# Minibinder design against a Solirubrobacterales superoxide dismutase

The target is superoxide dismutase from a Solirubrobacterales bacterium.

Target sequence (possibly a single domain): MAGASVKVLAILRPRGASDVRAAIASHAVEELRALWQLYSQGTVREMYSPGGPGAILILETESPATAEALLEQLPLLANHVMALELIELRPFAALRMLFAEAGRD

Starting binder: SPEEEAEGDLLYFVVERAGAGAELAAELFFSLGAEKAFEIMMKEMKKKIEKETDDPKIREKGMKLAKELFETLIEILEDEKRRREARQ

Predicted complex (target, then binder):
């Protein structure tokens, strides 16, 4: 566990409207294996379905650039089936003082 | 084509249902072992596929994908089990 890492939200969404379902299915096994490798290494911490095509991932990496580089190797991103959006997560600033007190209790 | 679209829709359905069932697959694996977990998950998926389509060619392709997905899930769970045992 390195001392400095960032938490990154990754949103994978279909690039286009047509034929995305077939393309997702054709890469599904390889995508699952690749995601498992990232999860088992501790890089991907949580994985969620958005209720349709796509994925929502929580990562901890050295930087958002590192997260992007690793995720772009996933079959669905590498084959341009999905598009990637990354958001660096930080403590919620407006309520930071309140959360800090709650976390100490 | 309509045929290719129907096939793609069914295969995506299989991916989605396998994902939704992964937590149950894990519970079955750790409580009943790999062979029983696989058998149960394949049986349940067959029911879902048969409800979704009457086309025997599409059913066959869906079952083939389901088999590959659940085999991969079991491999993952075996790996996780070994990792847990190595931490002991």

All structures and binding effects here are computed predictions that have not been checked by experiment.

## 1. Tyr12Phe + Glu75Asp

Tyr12Phe + Glu75Asp leaves predicted binding about the same. On binder helix 1, Phe12 lies against target Arg21, Ile24 and Pro53, as tyrosine does. On helix 3, the shorter Asp75 keeps the salt bridge to target Arg33, while binder Arg83 loses a hydrogen bond to the backbone of target Ser40. Preserving the ring and the negative charge appears sufficient here. The starting binder remains the parent sequence.

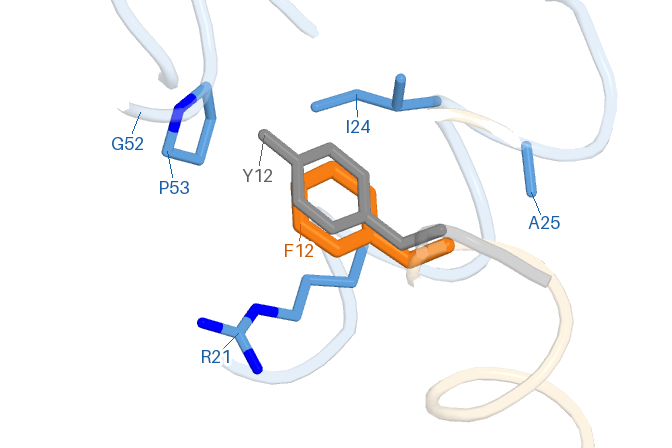
Tyr12Phe near target Arg21, Ile24 and Pro53, with the old side chain in gray, the new one in orange and target residues in blue. Each close-up shows one of several predicted models, with close polar atoms joined by dashes; the text counts only contacts that most of the models share.

## 2. Glu16Val + Phe70Ile

Glu16Val + Phe70Ile gives a predicted gain. Neither position 16 on helix 1 nor position 70 on helix 3 makes a lasting target contact, before or after, so the contacts do not explain the result. The binder's own helices may fit together differently. Both mutations enter the parent sequence.

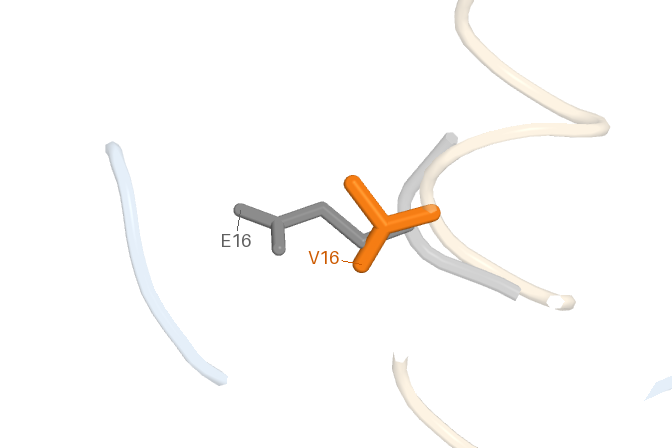
Glu16Val, with no target residue near enough to be drawn.

## 3. Gly19Leu + Ile76Phe

With Gly19Leu + Ile76Phe, predicted affinity rises. Gly19 on helix 1 has no stable partner, whereas leucine reaches target Leu32. On helix 3, Phe76 keeps isoleucine's contacts with target Leu32 and Trp36 and adds Arg33. Meanwhile, binder Leu69 loses target Ala28, and binder Thr72 and Leu73 lose target Leu32.

The larger nonpolar side chains plausibly take over the job of covering Leu32, although their separate contributions are unknown. Both are carried forward in the parent sequence.

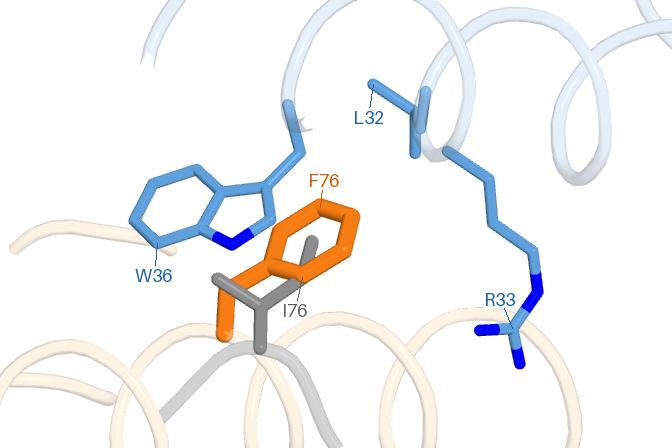
Ile76Phe beside target Leu32, Arg33 and Trp36.

## 4. Leu10Phe + Asp54Lys

Leu10Phe + Asp54Lys comes out about level in the prediction. Position 10 on helix 1 and position 54 in a loop lack persistent target contacts in either form, which may be why extra bulk and a reversed charge matter little. Neither mutation is kept.

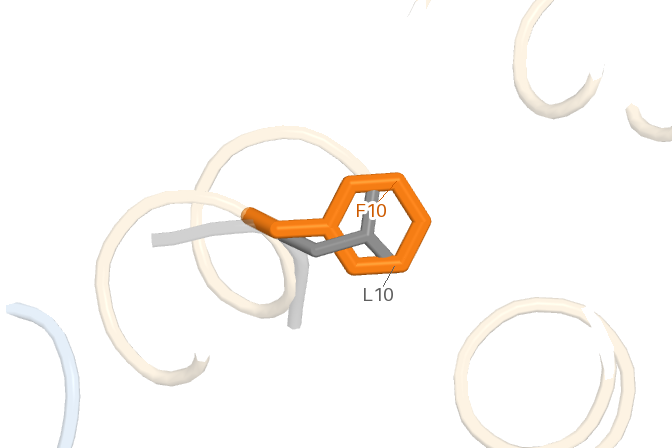
Leu10Phe, with no target residue within drawing distance.

## 5. Asp54Lys + Phe76Met

The modelled interaction gets weaker with Asp54Lys + Phe76Met. Met76 still meets target Leu32 and Trp36 but loses Arg33, while binder Leu69 and Thr72 regain target Ala28 and Leu32, respectively. Lys54 again has no lasting contact and is also present in the neutral variant 4, so methionine is the likelier cause. A flexible chain may cover this patch less well than a flat ring. The parent sequence stands.

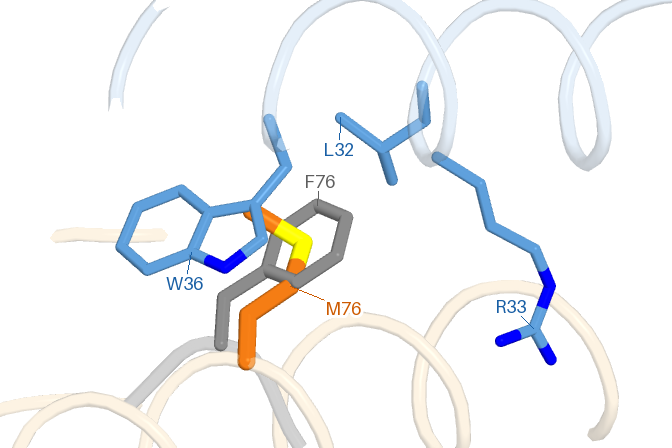
Phe76Met beside target Leu32, Arg33 and Trp36.

## 6. Asp9Leu + Phe76His

Asp9Leu + Phe76His brings a large predicted loss and is dropped. In the parent sequence, Asp9 on helix 1 forms a salt bridge with target Arg21, and Phe76 rests against target Leu32, Arg33 and Trp36. The variant cannot be placed reliably on the target, so its contacts are unknown. Leucine removes the charge and histidine offers a smaller, more polar ring, and either could be costly.

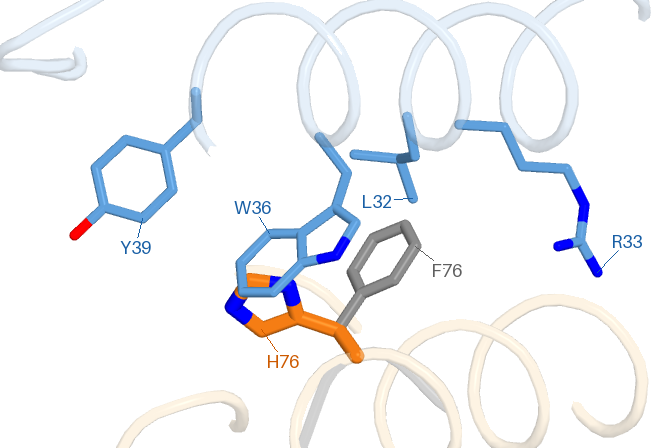
Phe76His overlaid on the parent's pose, near target Leu32, Arg33 and Trp36.

## 7. Phe76Tyr + Arg83Lys

Predicted binding is much weaker for Phe76Tyr + Arg83Lys, and neither mutation is retained. No dependable bound arrangement emerges. Tyrosine adds a hydroxyl that may be hard to accommodate near target Leu32 and Trp36. On helix 3, Arg83 lies against target Ser40 and hydrogen-bonds to it, an interaction the shorter lysine may not reproduce.

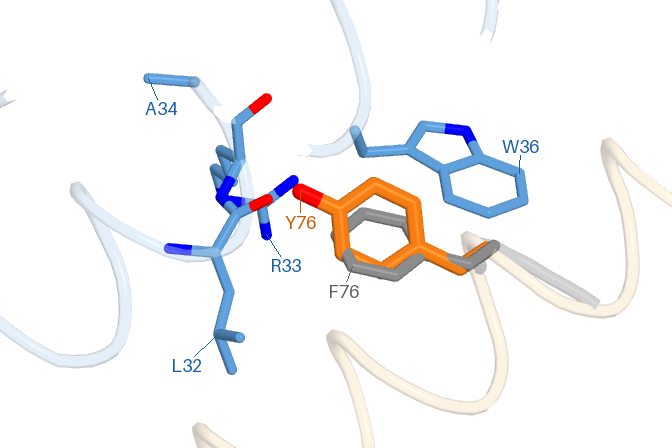
Phe76Tyr superimposed on the parent's pose, with target Leu32, Arg33 and Trp36.

## 8. Val15Gly + Thr72Ala

Val15Gly + Thr72Ala comes out far behind in the prediction and is set aside. In the parent sequence, Val15 on helix 1 covers target Ala25 and Ala28, while Thr72 on helix 3 touches and hydrogen-bonds to target Arg33. The variant's placement is uncertain. Glycine removes the nonpolar side chain and may loosen the helix, and alanine lacks threonine's hydrogen-bonding hydroxyl.

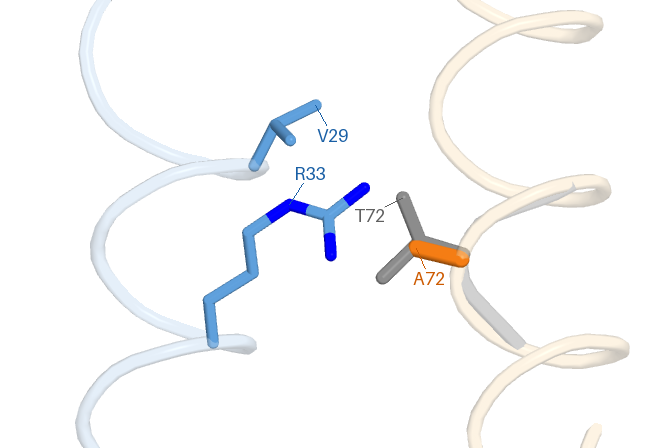
Thr72Ala laid onto the parent's pose, beside target Val29 and Arg33.

## 9. Leu11Trp + Glu68Asn

Predicted affinity falls sharply with Leu11Trp + Glu68Asn, so the parent sequence is unchanged. Leu11 on helix 1 only grazes target Ala25, as Glu68 on helix 3 does target Val29. Tryptophan may be too bulky for this edge of the interface, but without a trustworthy model of the complex, the contacts cannot settle the cause.

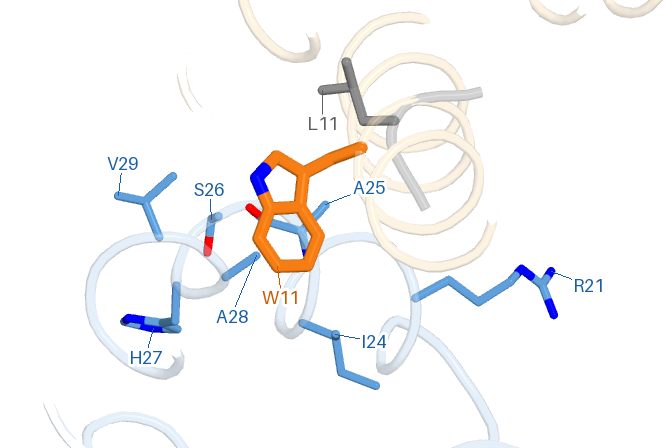
Leu11Trp overlaid on the parent's pose, near target Ile24, Ala25, Ala28 and Val29.

## 10. Leu19Lys + Asp79Thr

Leu19Lys + Asp79Thr makes the modelled interaction much weaker and is discarded. Lys19 gives up leucine's contact with target Leu32 and merely brushes target Gly54. On helix 3, Thr79 loses aspartate's hydrogen bond to target Trp36. Binder Leu69 and Thr72 recover target Ala28 and Leu32, evidently without compensating. A charge probably suits the Leu32 patch poorly, and threonine may not reach the indole NH of Trp36.

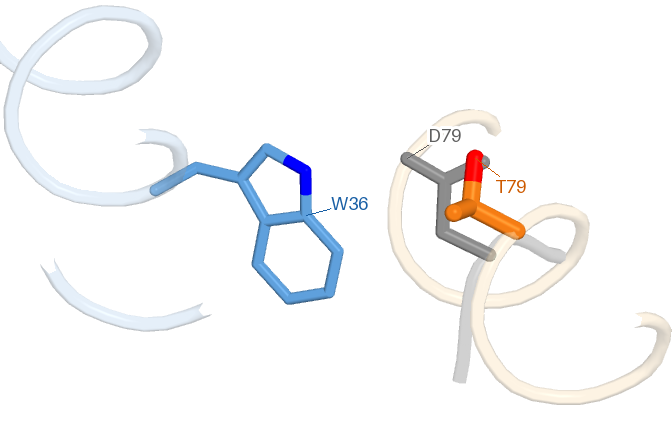
Asp79Thr beside target Trp36.

## 11. Leu65Trp + Leu69Met

Leu65Trp + Leu69Met, both on helix 3, produces a large predicted loss. Trp65 loses leucine's faint contacts with target Ala25 and Val29, and position 69 switches from target Val29 to Leu32. Binder Leu11 and Glu68 settle against target Ala25 and Val29, but binder Thr72 loses its hydrogen bond to target Arg33. The new shapes seem to disturb the fit of their neighbors. Neither is carried forward.

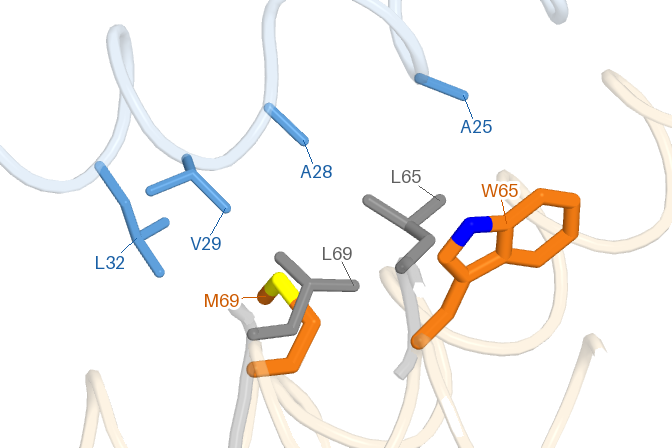
Leu65Trp + Leu69Met with target Ala25, Ala28, Val29 and Leu32.

## 12. Leu11Ser + Val15Ala

For Leu11Ser + Val15Ala, predicted binding is far weaker, and the parent sequence stays. Both mutations shrink side chains that face target Ala25, with Val15 also covering Ala28, and the variant finds no reliable position. Because the target's alanines project so little, the binder probably has to supply the nonpolar bulk. Variant 8 fits this reading, though neither variant isolates position 15.

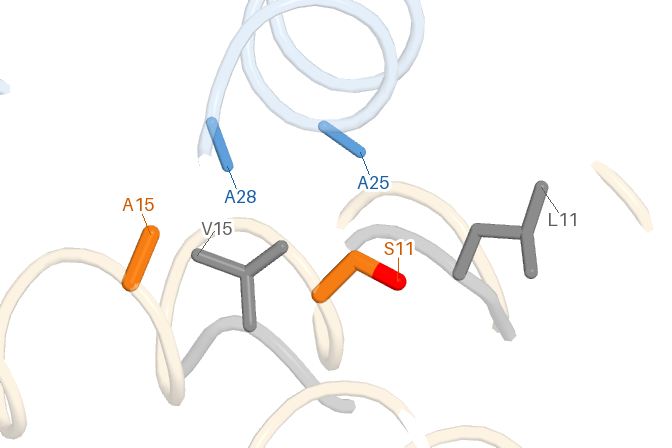
Leu11Ser + Val15Ala with target Ala25 and Ala28.

## 13. Tyr12Lys + Glu68Phe

Tyr12Lys + Glu68Phe falls far behind in the prediction and is not adopted. In the parent sequence, Tyr12 leans on target Arg21 and Ile24, and Glu68 skims target Val29. The new contacts cannot be assigned with confidence. Lysine would replace a ring with a positive charge near Arg21, while phenylalanine might crowd the edge of the site.

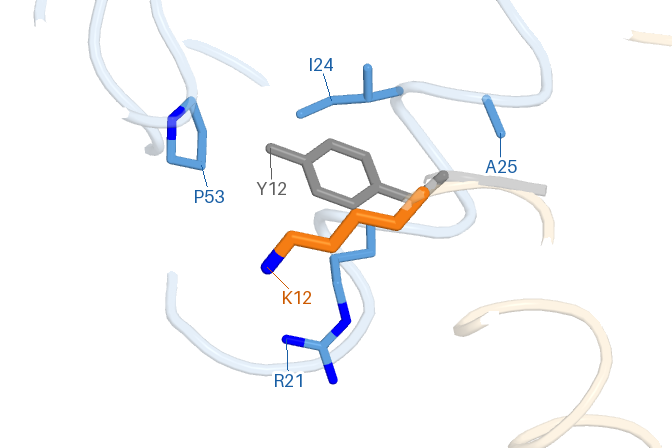
Tyr12Lys laid onto the parent's pose, near target Arg21, Ile24 and Pro53.

## 14. Tyr12Val + Phe76Val

With Tyr12Val + Phe76Val, predicted affinity falls steeply, and the variant is dropped. It removes the ring facing target Arg21 and Ile24 along with the one facing target Leu32, Arg33 and Trp36, and yields no convincing complex. Valine is nonpolar but probably too short to replace them, and its branching is less favorable in a helix.

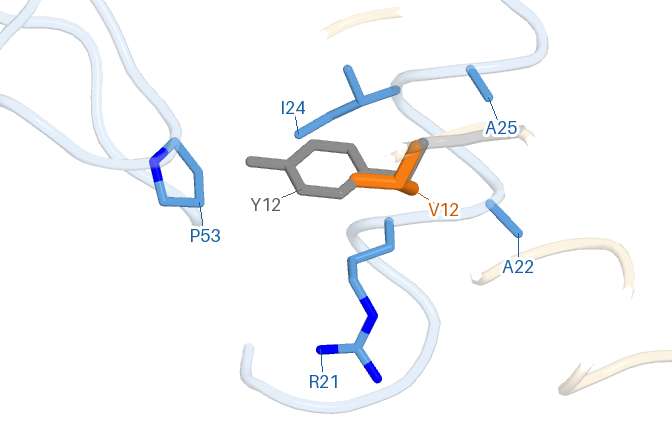
Tyr12Val superimposed on the parent's pose, with target Arg21, Ile24 and Pro53.

## 15. Tyr12Trp + Glu80Met

The modelled interaction gets much weaker with Tyr12Trp + Glu80Met. Trp12 keeps target Arg21 but trades Ile24 for Pro53, and binder Val15 loses target Ala28. On helix 3, Met80 sits against target Trp36, which glutamate hardly reaches. The larger ring may displace helix 1 enough to outweigh that added contact. The parent sequence is retained.

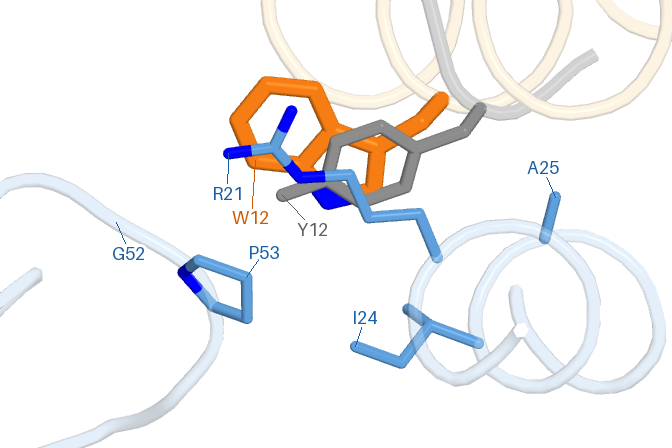
Tyr12Trp beside target Arg21, Ile24 and Pro53.

## 16. Asp9Glu + Phe76Ile

Asp9Glu + Phe76Ile leads to a large predicted loss and is not kept. Despite its unchanged charge, Glu9 loses the salt bridge to target Arg21 and only brushes Pro53. Ile76 contacts target Arg33 and Trp36 but not Leu32. The binder shifts, bringing its Leu69 onto target Ala28 and its Thr72 and Leu73 onto target Leu32. Side-chain length and shape seem to matter even when the general chemistry is conserved.

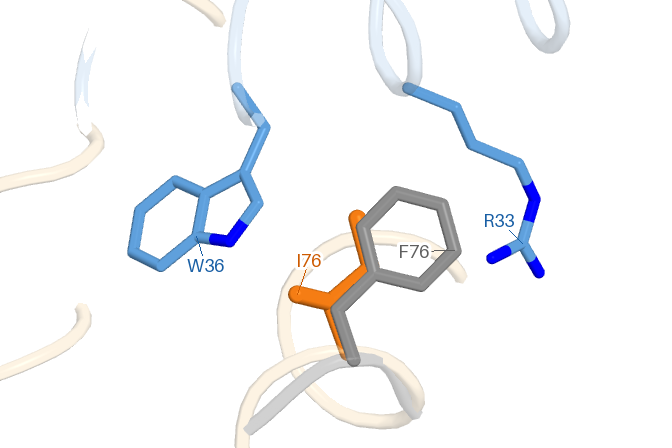
Phe76Ile near target Arg33 and Trp36, with the parent binder laid onto the new pose.

## 17. Tyr12Phe + Glu68Trp

Predicted binding is much weaker with Tyr12Phe + Glu68Trp, leaving the parent sequence in place. The variant has no well-defined binding position. Phe12 preserves the contacts with target Arg21 and Ile24 in variant 1, so suspicion falls on bulky Trp68, where glutamate just grazes target Val29. That inference is tentative, since variant 1 has a different parent sequence.

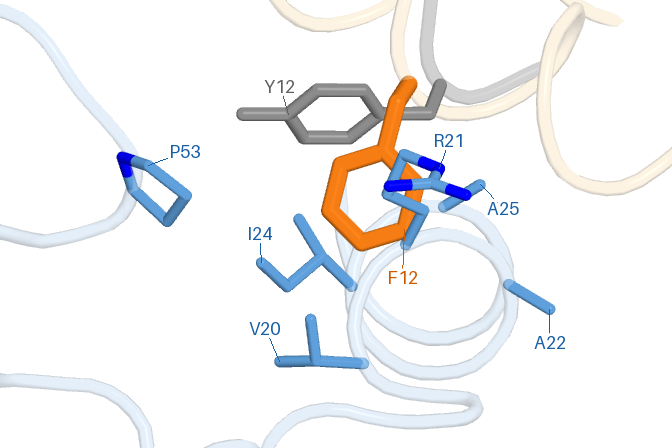
Tyr12Phe overlaid on the parent's pose, near target Arg21, Ile24 and Pro53.

## Final design

The best design is variant 3, which carries Glu16Val + Gly19Leu + Phe70Ile + Ile76Phe. It comes out far ahead of the starting binder in the prediction, with a confidently modelled interface.

Final binder: SPEEEAEGDLLYFVVVRALAGAELAAELFFSLGAEKAFEIMMKEMKKKIEKETDDPKIREKGMKLAKELIETLIEFLEDEKRRREARQ

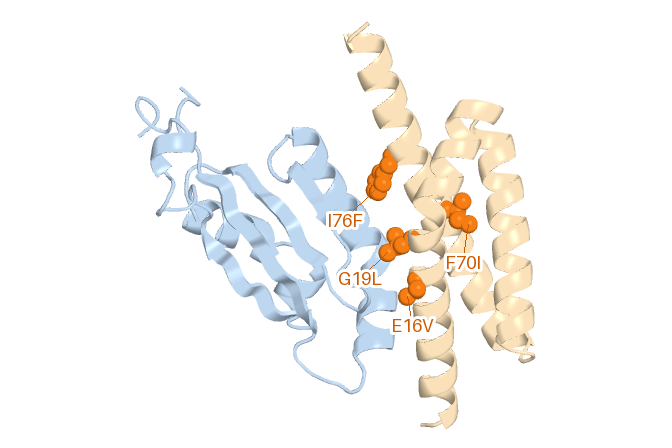
The final complex, with the target in pale blue, the binder in pale orange and side chains that differ from the start as orange spheres.

## What this target wants from a binder

The predictions favor nonpolar coverage of the target's helical surface by binder helices 1 and 3. That means a tyrosine-sized ring at position 12 against target Arg21 and Ile24, valine at 15 over target Ala25 and Ala28, and leucines at 19 and 69 against target Leu32 and Val29, respectively. At 76 they favor phenylalanine, which spans target Leu32, Arg33 and Trp36. Every variant that replaces it falls behind, though always with a second mutation present.

Polar partners complete the modelled interface. Binder Asp9 pairs with target Arg21, binder Thr72 and an acid at 75 engage target Arg33, and binder Asp79 and Arg83 hydrogen-bond to target Trp36 and Ser40, respectively.

Since the mutations come in pairs, advice on single positions is inferred. The predictions argue against shrinking binder position 15, placing lysine at 12 or 19, or disrupting the polar pairings. They also disfavor adding bulk merely to gain contact: variants with tryptophan at binder position 11, 12, 65 or 68 all show large predicted losses.